# Mutating an antibody Fv against a Brassicales mitochondrial glycoprotein family protein

The target, a mitochondrial glycoprotein family protein from Brassicales: MRNKVNSLLKRGLKVVGDGMLLNIIQSELRHEISNPRFLGVETGKLGSFELDWDSPGNRDVVLRRRFDSGEEVVVSALLQQEPIDDDADDIAFPRGAVAKVCISKPSLSSVLQFDCRVLETGRGSSDFEIERAFYIRSLCGSSPNGGDFFSTLDLRLQDALKQYLTSKGISEGLTNYILCHLNKKEQEQYVNWLRKLESTVSHSLKQ

The starting heavy (HC) and light (LC) chains, each numbered sequentially: VH: EVQLVESGGGLVQPGKSLKLSCEASGFTFSKYQMHWVRQAPGRGLESVAYISSGGSSTKYADAVKGRFTVSRDNAKNLLFLQMNILKSEDTAMYYCARPQVINTYWGQGTMVTVSS VL: DIQMTQSPSSLPASLGDRVTINCQASQDINYYLNWYQQKPGKAPKLLIYYTDFLEDGVPSRFSGSGSGRDSSFTISSLESEDIGSYYCQQLRNVPFTFGPGTKLEIK

Folding the sequences together gives this model.
């Protein structure tokens, strides 16, 4: 029985692995490329931010804004692994993002950092939620517990800090841009991986 | 089967207006961005207008900005192009298109001739 | 708007020739580029999508390559039915602009 089962598994795997695997890869490619979201128009805008870092091999993006005063705002955003909701038909951005917003001023040696989540709030709309707020004293500094409990702050202070970030350009335009850009980049990376996989499987089928 | 059928073309005098329609079928119209593309006789293809799937975002070629308005009715599966202040250089075959990276679909076109 | 250029604008060639048409974008379009064939009096027909994917039913003598700002379209061995105009189109950002076209003719 074991030898018969092993033979069936090996025969089945070979048939599926060679010809059928290629067909499945090609079907997945056409599905992804035909998705209306693959041609998604960016619904956000950078405003006064510039792309400081954006690599096609990475799941992150760094945005930077410099003010005339010498103040800088740096946003480091990373796409979350887990989809927000698989069953929602009205979601434009299948994955949310985490963002670290760092604000430095020329007169200060420390940097104010906000750890945020960026999520879709309705079709084509998004917002951010501050999870932690703290400051970093130096490059080698430690910020052990500054971001523990944004939700434990006085509600007026919570609102004021959110308005402060919005005044720096962290608004729906930027959060839409972040979600749109990172989700599109992830989809592009997936399509490129499928193309490479297709090429590899096609080559091994060549006689 | 995806179908796009344009209508509303014809002969029109300069300075006048014309409204084109495109009826879509065979797909969930409200999930797709839609485009108008034109081709003047003996000339190349030119993108004219874009509208997002929900209708909230539009873009226009520079040559038609301020004169043309794209709109859609997702309940009726209709795409529209309102063309105002028509000029002789607007003479072209106008196509309704559902562009995608794969399976871009075009209508048969409707001819607009702007002549005195 | 992303400006697209094509070269050459007119291409006389003989049957069996290898034909190459180039397309350039004013900014990075990644792989978001399609190639179309248009016969006189007909709507454009998609040949190549996403830079180098062959549309179903299109002969294997057609191919595409490139990335970023520079792309090319190749017919490995020209046949008589390949006469017509060829257009590239970027699909990176709206408006999805076209190249000015290349008229392919048999000598």
């Amino acid at each position: 029985m074991r030898n018969k089962v092993n033979s069936l598994l090996k025969r089945g795997l070979k048939v599926v692995g060679d010809g059928m695997l290629l067909n499945i890869i090609q079907s997945e490619l056409r599905h992804e490329i035909s998705n209306p979201r693959f041609l998604g128009v960016e619904t956000g805008k950078l405003g006064s931010f510039e792309l400081d870092w954006d690599s096609p091999g990475n799941r992150d993006v760094v945005l930077r804004r410099r003010f005339d005063s010498g103040e800088e705002v740096v946003v480091s955003a990373l796409l979350q692994q887990e989809p927000i909701d698989d069953d929602a038909d009205d979601i434009a951005f299948p994955r949310g993002a985490v963002a670290k917003v760092c604000i430095s001023k020329p007169s200060l040696s420390s940097v104010l950092q906000f750890d945020c989540r960026v999520l879709e709030t309705g079709r084509g709309s998004s917002d951010f939620e501050i999870e932690r707020a703290f400051y970093i004293r130096s490059l080698c500094g430690s910020s052990p517990n500054g971001g523990d409990f944004f939700s434990t702050l006085d509600l007026r202070l919570q609102d004021a800090l959110k308005q402060y970030l919005t005044s720096k350009g962290i608004s729906e335009g930027l959060t839409n841009y972040i979600l749109c850009h990172l989700n599109k980049k992830e989809q592009e990376q997936y399509v490129n991986w499928l193309r490479k996989l297709e090429s590899t499987v096609s080559h091994s089928l060549k006689q | 089967e995806v179908q796009l059928v344009e209508s509303g073309g014809g002969l029109v005098q300069p300075g006048k207006s014309l409204k084109l329609s495109c009826e879509a079928s065979g797909f969930t119209f409200s999930k797709y961005q839609m485009h108008w593309v034109r081709q003047a006789p003996g000339r190349g293809l030119e993108s004219v207008a874009y509208i997002s799937s929900g209708g909230s975002s539009t873009k226009y070629a520079d040559a038609v900005k301020g004169r043309f308005t794209v709109s859609r009715d997702n309940a009726k599966n209709l795409l529209f192009l309102q063309m105002n202040i028509l000029k002789s250089e607007d003479t072209a075959m106008y196509y309704c298109a559902r562009p995608q990276v794969i399976n871009t679909y075009w209508g048969q076109g409707t001819m607009v001739t702007v002549s005195s | 708007d992303i400006q697209m250029t094509q070269s050459p604008s007119s291409l006389p060639a003989s049957l069996g020739d290898r034909v190459t048409i180039n397309c350039q974008a004013s900014q990075d379009i990644n792989y978001y580029l399609n190639w179309y064939q248009q016969k006189p009096g007909k709507a454009p027909k998609l040949l190549i999508y996403y830079t180098d994917f062959l549309e179903d039913g299109v002969p294997s003598r057609f191919s595409g390559s490139g990335s970023g700002r520079d792309s090319s379209f190749t017919i490995s061995s020209l046949e008589s039915e390949d006469i017509g105009s060829y257009y590239c189109q970027q699909l990176r950002n709206v408006p999805f602009t076209f190249g000015p076209g290349t008229k392919l003719e048999i000598k």

All structures and outcomes here are computational predictions, not laboratory measurements.

## Trial 1: HC K31Y, Q100G

How do HC K31Y and Q100G compare with the parent, the best design so far?

They score below it and are dropped. HC K31 only grazes target P36, while HC Q100 hydrogen-bonds to the backbone of target S34. Glycine gives up that bond and may loosen the loop, but the variant cannot be placed reliably, so the cause is uncertain.

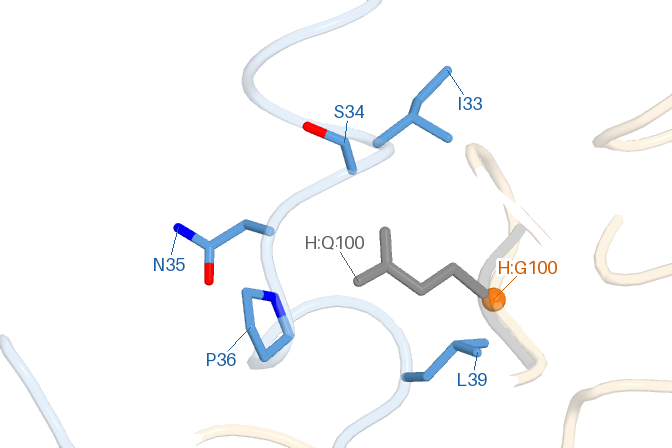
HC Q100G laid onto the parent's pose near target S34 and P36, with the old side chain gray, the new orange and target residues blue. Throughout, dashed lines are the polar contacts of just the one model drawn; the text goes by what most predictions agree on, which may be fewer bonds.

## Trial 2: LC Y31T, Y50H, F96A

What follows from LC Y31T, Y50H and F96A?

This is a far poorer predicted binder, and the parent stays. LC Y50 lies against target I33, F38, V191 and R195, LC F96 covers target L39, and LC Y31 brushes target N192 and R195. Shrinking all three plausibly removes too much nonpolar surface, though no dependable pose emerges.

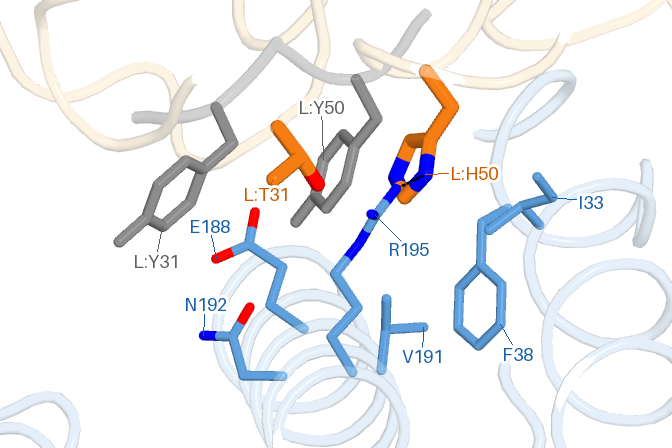
LC Y50H and Y31T near target I33, F38, V191 and R195.

## Trial 3: HC Y50R, V101Q; LC Y31D, F53Y

How does the design take HC Y50R and V101Q with LC Y31D and F53Y?

The calculation strongly disfavors the set, which is discarded. In the parent, HC Y50 meets target V41, HC V101 meets target I33, F38 and L39, and LC F53 meets target L29, I33 and R195. Polar replacements may suit these largely greasy surfaces badly, but without a trustworthy structure no mutation can be singled out.

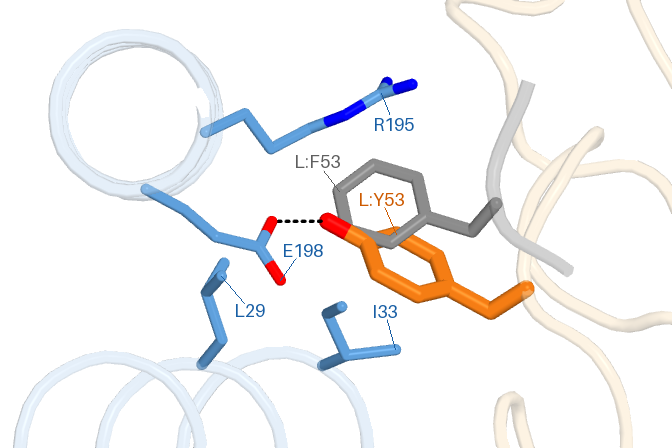
LC F53Y beside target L29, I33, R195 and E198.

## Trial 4: HC Q100V; LC R92Y

What do HC Q100V and LC R92Y do together?

They come out behind in the prediction and are not kept. Valine cannot make the side-chain hydrogen bond to target S34. Tyrosine relieves the like-charge pairing of LC R92 with target K184 but forfeits its salt bridge to target E188. The lost bonds may matter more, although the variant's placement is unresolved.

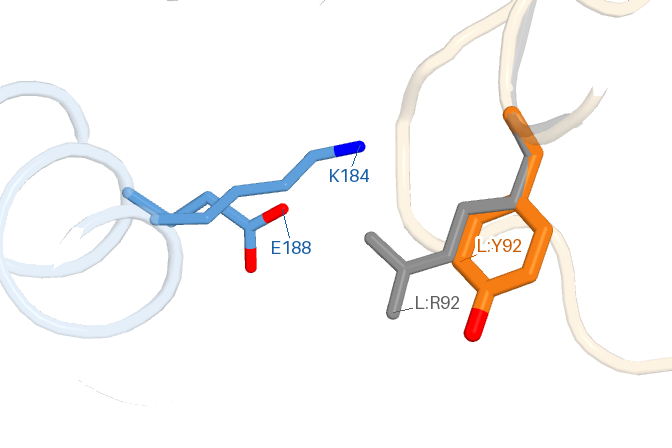
LC R92Y laid onto the parent's pose beside target K184 and E188.

## Trial 5: HC N103R; LC Y32F

Do HC N103R and LC Y32F change the prediction?

They are predicted to be tolerated, with no gain, so the parent remains. HC 103 makes no lasting contact as either residue. Without its hydroxyl, LC 32 loses the hydrogen bond to target E188 and the contact with K184, yet its ring still touches target F38 and E188. The hydroxyl appears dispensable here.

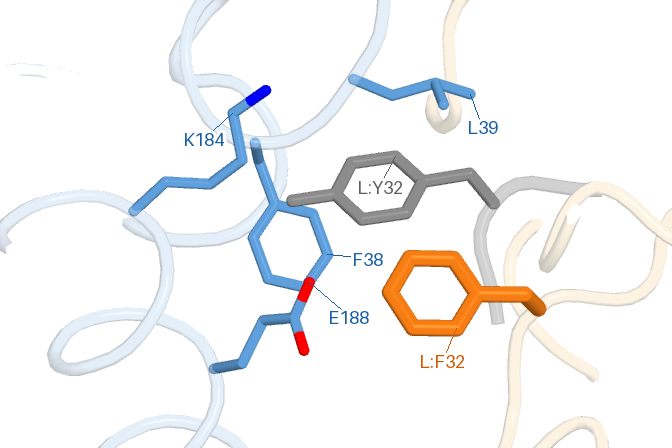
LC Y32F among target F38, L39, K184 and E188.

## Trial 6: HC I102T; LC Y31F, Y32W, D56H

Where does combining HC I102T with LC Y31F, Y32W and D56H lead?

The variant scores far below the parent and is set aside. HC I102 rests on target I33 and S34, and LC D56 forms a salt bridge with target R30 that histidine would not replace. Tryptophan may also crowd the space LC Y32 fills between target F38 and E188. With no reliable pose, these remain guesses.

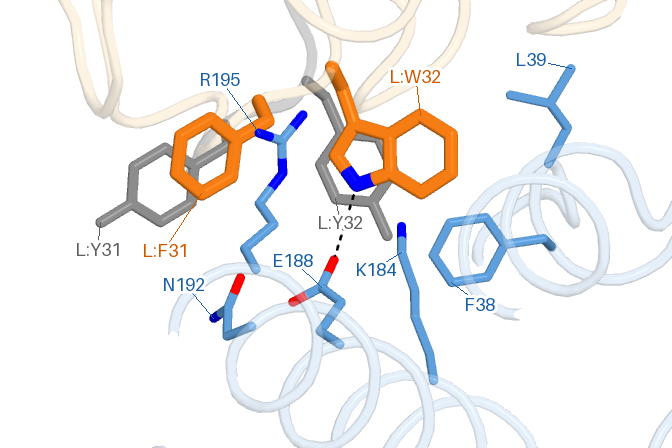
LC Y32W and Y31F near target F38, K184, E188 and R195.

## Trial 7: LC Y50D, D56S, F96Y

What is the effect of LC Y50D, D56S and F96Y?

They are predicted to be very damaging and are abandoned. Aspartate at LC 50 replaces a ring with a charge beside target I33, F38 and V191. LC 56 loses its charge opposite target R30, and LC 96 brings a hydroxyl toward target L39. Any of these could contribute, as the model settles on no clear arrangement.

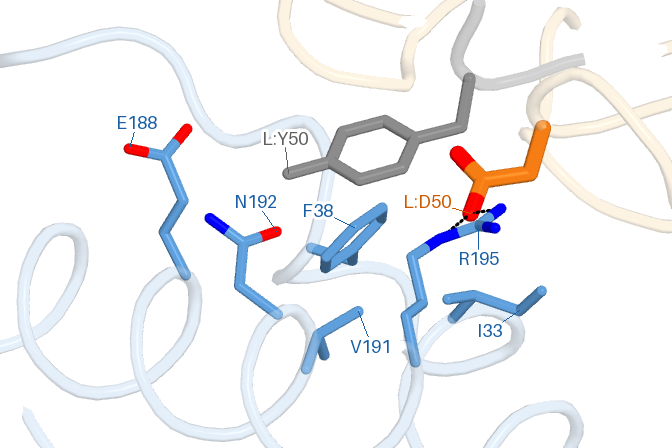
LC Y50D facing target I33, F38, V191 and R195.

## Trial 8: HC Y32H; LC F53L

How do HC Y32H and LC F53L fare?

They score level with the parent, which is retained. Histidine sits against target P36 as tyrosine does. Leucine keeps target L29 but no longer reaches I33 or R195, and HC Q100 loses its bond to target S34. LC Y31 gains contact with target R195, perhaps compensating.

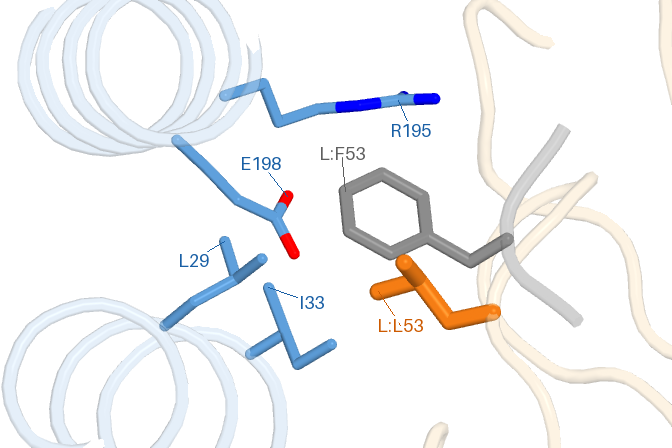
LC F53L near target L29, I33 and R195.

## Trial 9: HC Q33N; LC Y31F, V94L

What happens with HC Q33N plus LC Y31F and V94L?

The calculation has no real preference, so the parent stands. The shorter asparagine loses the hydrogen bond to the backbone of target L39, and LC N30 loses its bond to target E188. Meanwhile LC F31 settles against target R195 and LC L94 against target V41. Added packing seems to offset the losses.

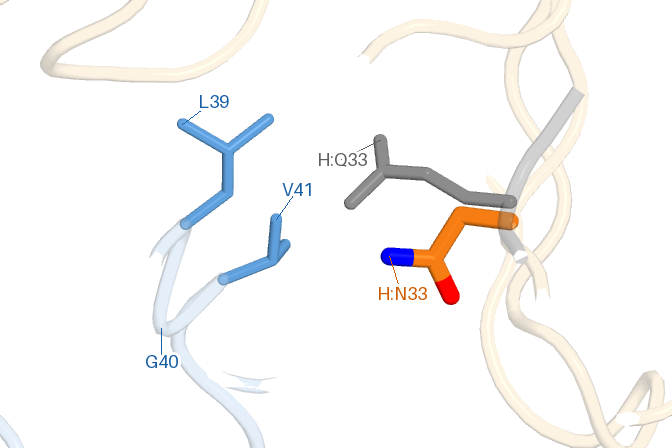
HC Q33N alongside target L39, G40 and V41.

## Trial 10: HC I102M; LC N30D, R92Y

How is HC I102M with LC N30D and R92Y judged?

It falls far behind in the prediction and goes no further. Target E188 hydrogen-bonds with LC N30 and pairs with LC R92 in the parent. The variant removes the positive partner and puts a negative one nearby, so repulsion is plausible. Its pose is too uncertain to confirm this or to assess the methionine.

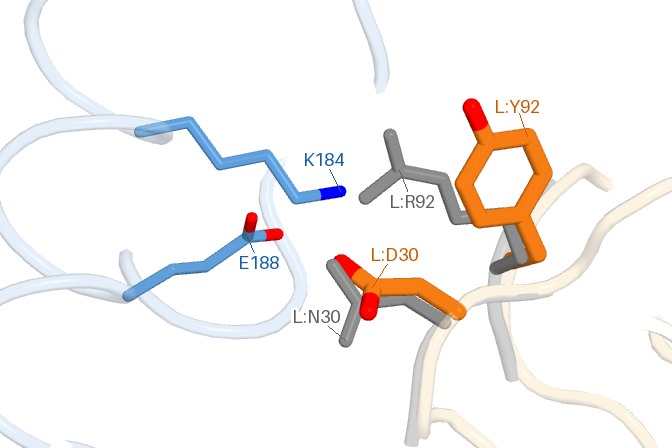
LC R92Y and N30D laid onto the parent's pose near target K184 and E188.

## Trial 11: HC Y32I; LC Y50W

What comes of HC Y32I and LC Y50W?

The result is a poorer predicted binder, and neither mutation is kept. Isoleucine removes the ring lying on target P36, while tryptophan enlarges the one fitted among target I33, F38, V191 and R195. Shape may matter more than bulk, but no credible pose is available to check.

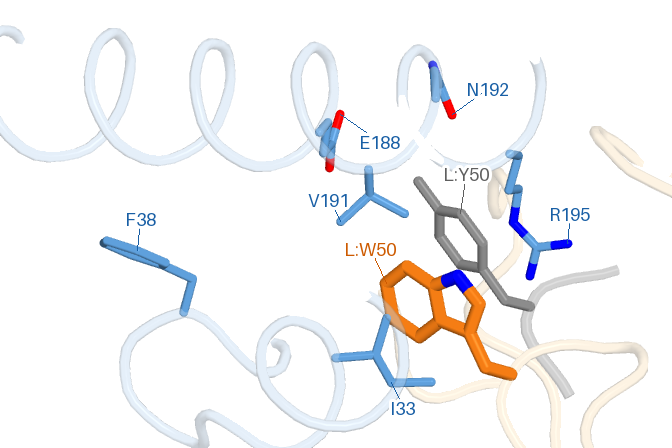
LC Y50W near target I33, F38, V191 and R195.

## Trial 12: HC S53E; LC N30M, F53Y

How does the model rate HC S53E with LC N30M and F53Y?

The set scores above the parent and replaces it. LC Y53 keeps target L29 and uses its hydroxyl to hydrogen-bond with target R195 and E198. LC M30 trades a hydrogen bond to target E188 for packing against it, and HC E53 just reaches target P36. The gain comes although HC V101 loses target F38 and L39, and it cannot be assigned to one mutation.

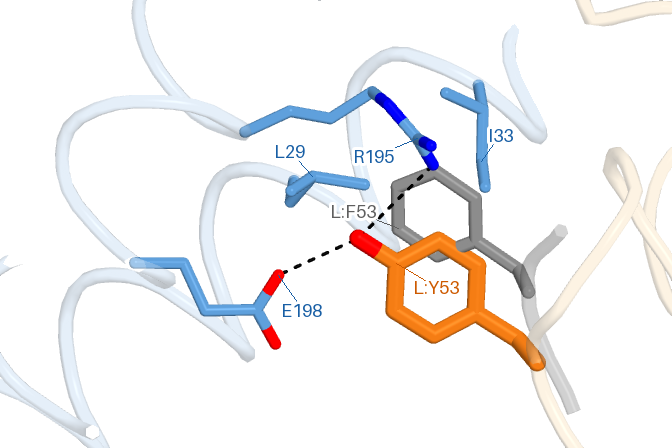
LC F53Y with target L29, I33, R195 and E198.

## Trial 13: HC I102S, N103D; LC R92S, N93E

What do HC I102S and N103D with LC R92S and N93E bring?

They are predicted to be advantageous, and all enter the parent. The pose shifts. HC S102 gives up target I33 but hydrogen-bonds with target S34, and HC 103, previously idle, forms a salt bridge with target R30. LC S92 sheds both the salt bridge to target E188 and the like charge beside K184. LC E93 bonds to the backbone and side chain of target T43, despite the nearby negative E42.

Elsewhere, HC Y50 and S52 gain hydrogen bonds to target R123 and D90, respectively. The benefit may owe as much to this new seating as to any single side chain.

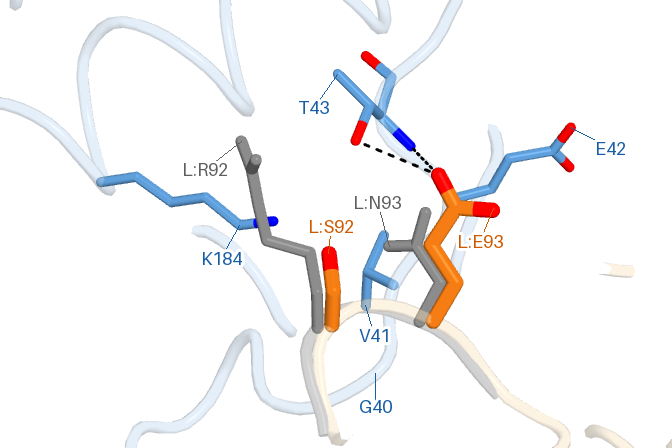
LC N93E and R92S, with the old binder laid onto the new pose, near target E42, T43 and K184.

## Trial 14: HC P99L; LC Y53F

What happens when HC P99L accompanies the reversion LC Y53F?

The calculation favors the pair, giving a new parent. LC F53 loses the hydrogen bond to target R195 but lies against target L29, I33 and R195, so the hydroxyl seems unnecessary in this pose. HC 99 loses its faint touch on target L39, while HC V101 regains that residue. Replacing proline may let the loop settle, though the two effects are not separated.

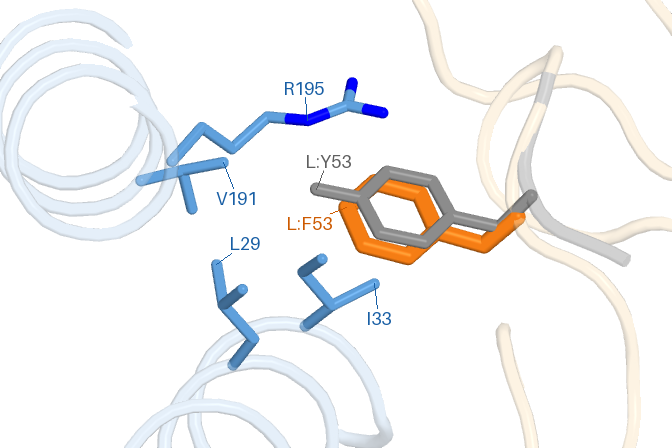
LC Y53F next to target L29, I33, V191 and R195.

## Trial 15: HC S102I; LC E93N

How do the reversions HC S102I and LC E93N compare with the parent?

They score far below it and are rejected. LC N93 preserves the bonds to target T43 and removes the like charge near E42. HC I102 regains target I33 but loses the hydrogen bonds to S34, and the backbone of HC G55 lets go of target D90. The contacts point toward the lost serine, although neither reversion is tested alone.

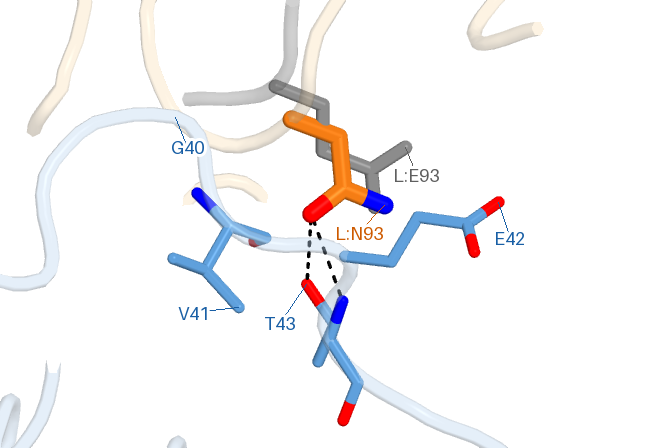
LC E93N by target G40, V41, E42 and T43.

## What the predictions favor

The best design comes from trial 14 and scores far above the start, with a confidently modelled interface. It carries HC S53E, P99L, I102S and N103D and LC N30M, R92S and N93E.

Its sequence: VH: EVQLVESGGGLVQPGKSLKLSCEASGFTFSKYQMHWVRQAPGRGLESVAYISEGGSSTKYADAVKGRFTVSRDNAKNLLFLQMNILKSEDTAMYYCARLQVSDTYWGQGTMVTVSS VL: DIQMTQSPSSLPASLGDRVTINCQASQDIMYYLNWYQQKPGKAPKLLIYYTDFLEDGVPSRFSGSGSGRDSSFTISSLESEDIGSYYCQQLSEVPFTFGPGTKLEIK

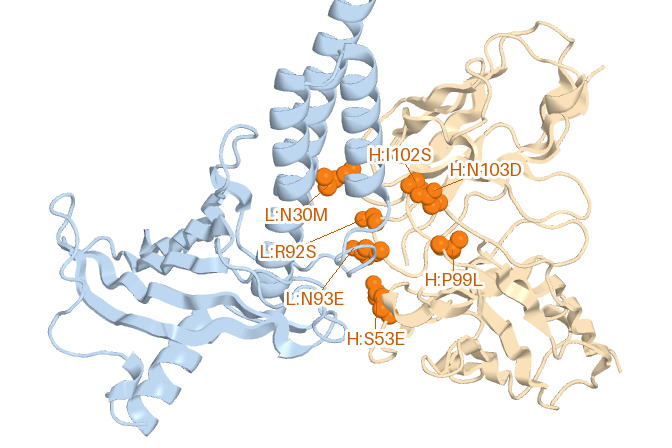
The final complex, with the target pale blue, the binder pale orange and side chains that differ from the start as orange spheres.

The predictions favor nonpolar cover for target L29, I33, F38 and L39, supplied by HC V101 and the rings of LC Y32, Y50, F53 and F96. Around this patch they favor acids facing arginines: HC D103 and LC E55 and D56 at target R30, LC D52 at target R195, and HC E53 at target R123.

Polar groups complete the modelled interface. Small HC S102 bonds with target S34, the serines and glycines of HC 52 to 56 hold target D90, and LC 93 bonds with target T43.

The calculation disfavors sets that replace LC Y50 or F96, make HC V101 polar, remove the acid at LC 56, put an acid at LC 30 near target E188, or return isoleucine to HC 102 in the final pose. Since every trial combines mutations, these warnings apply most firmly to the combinations.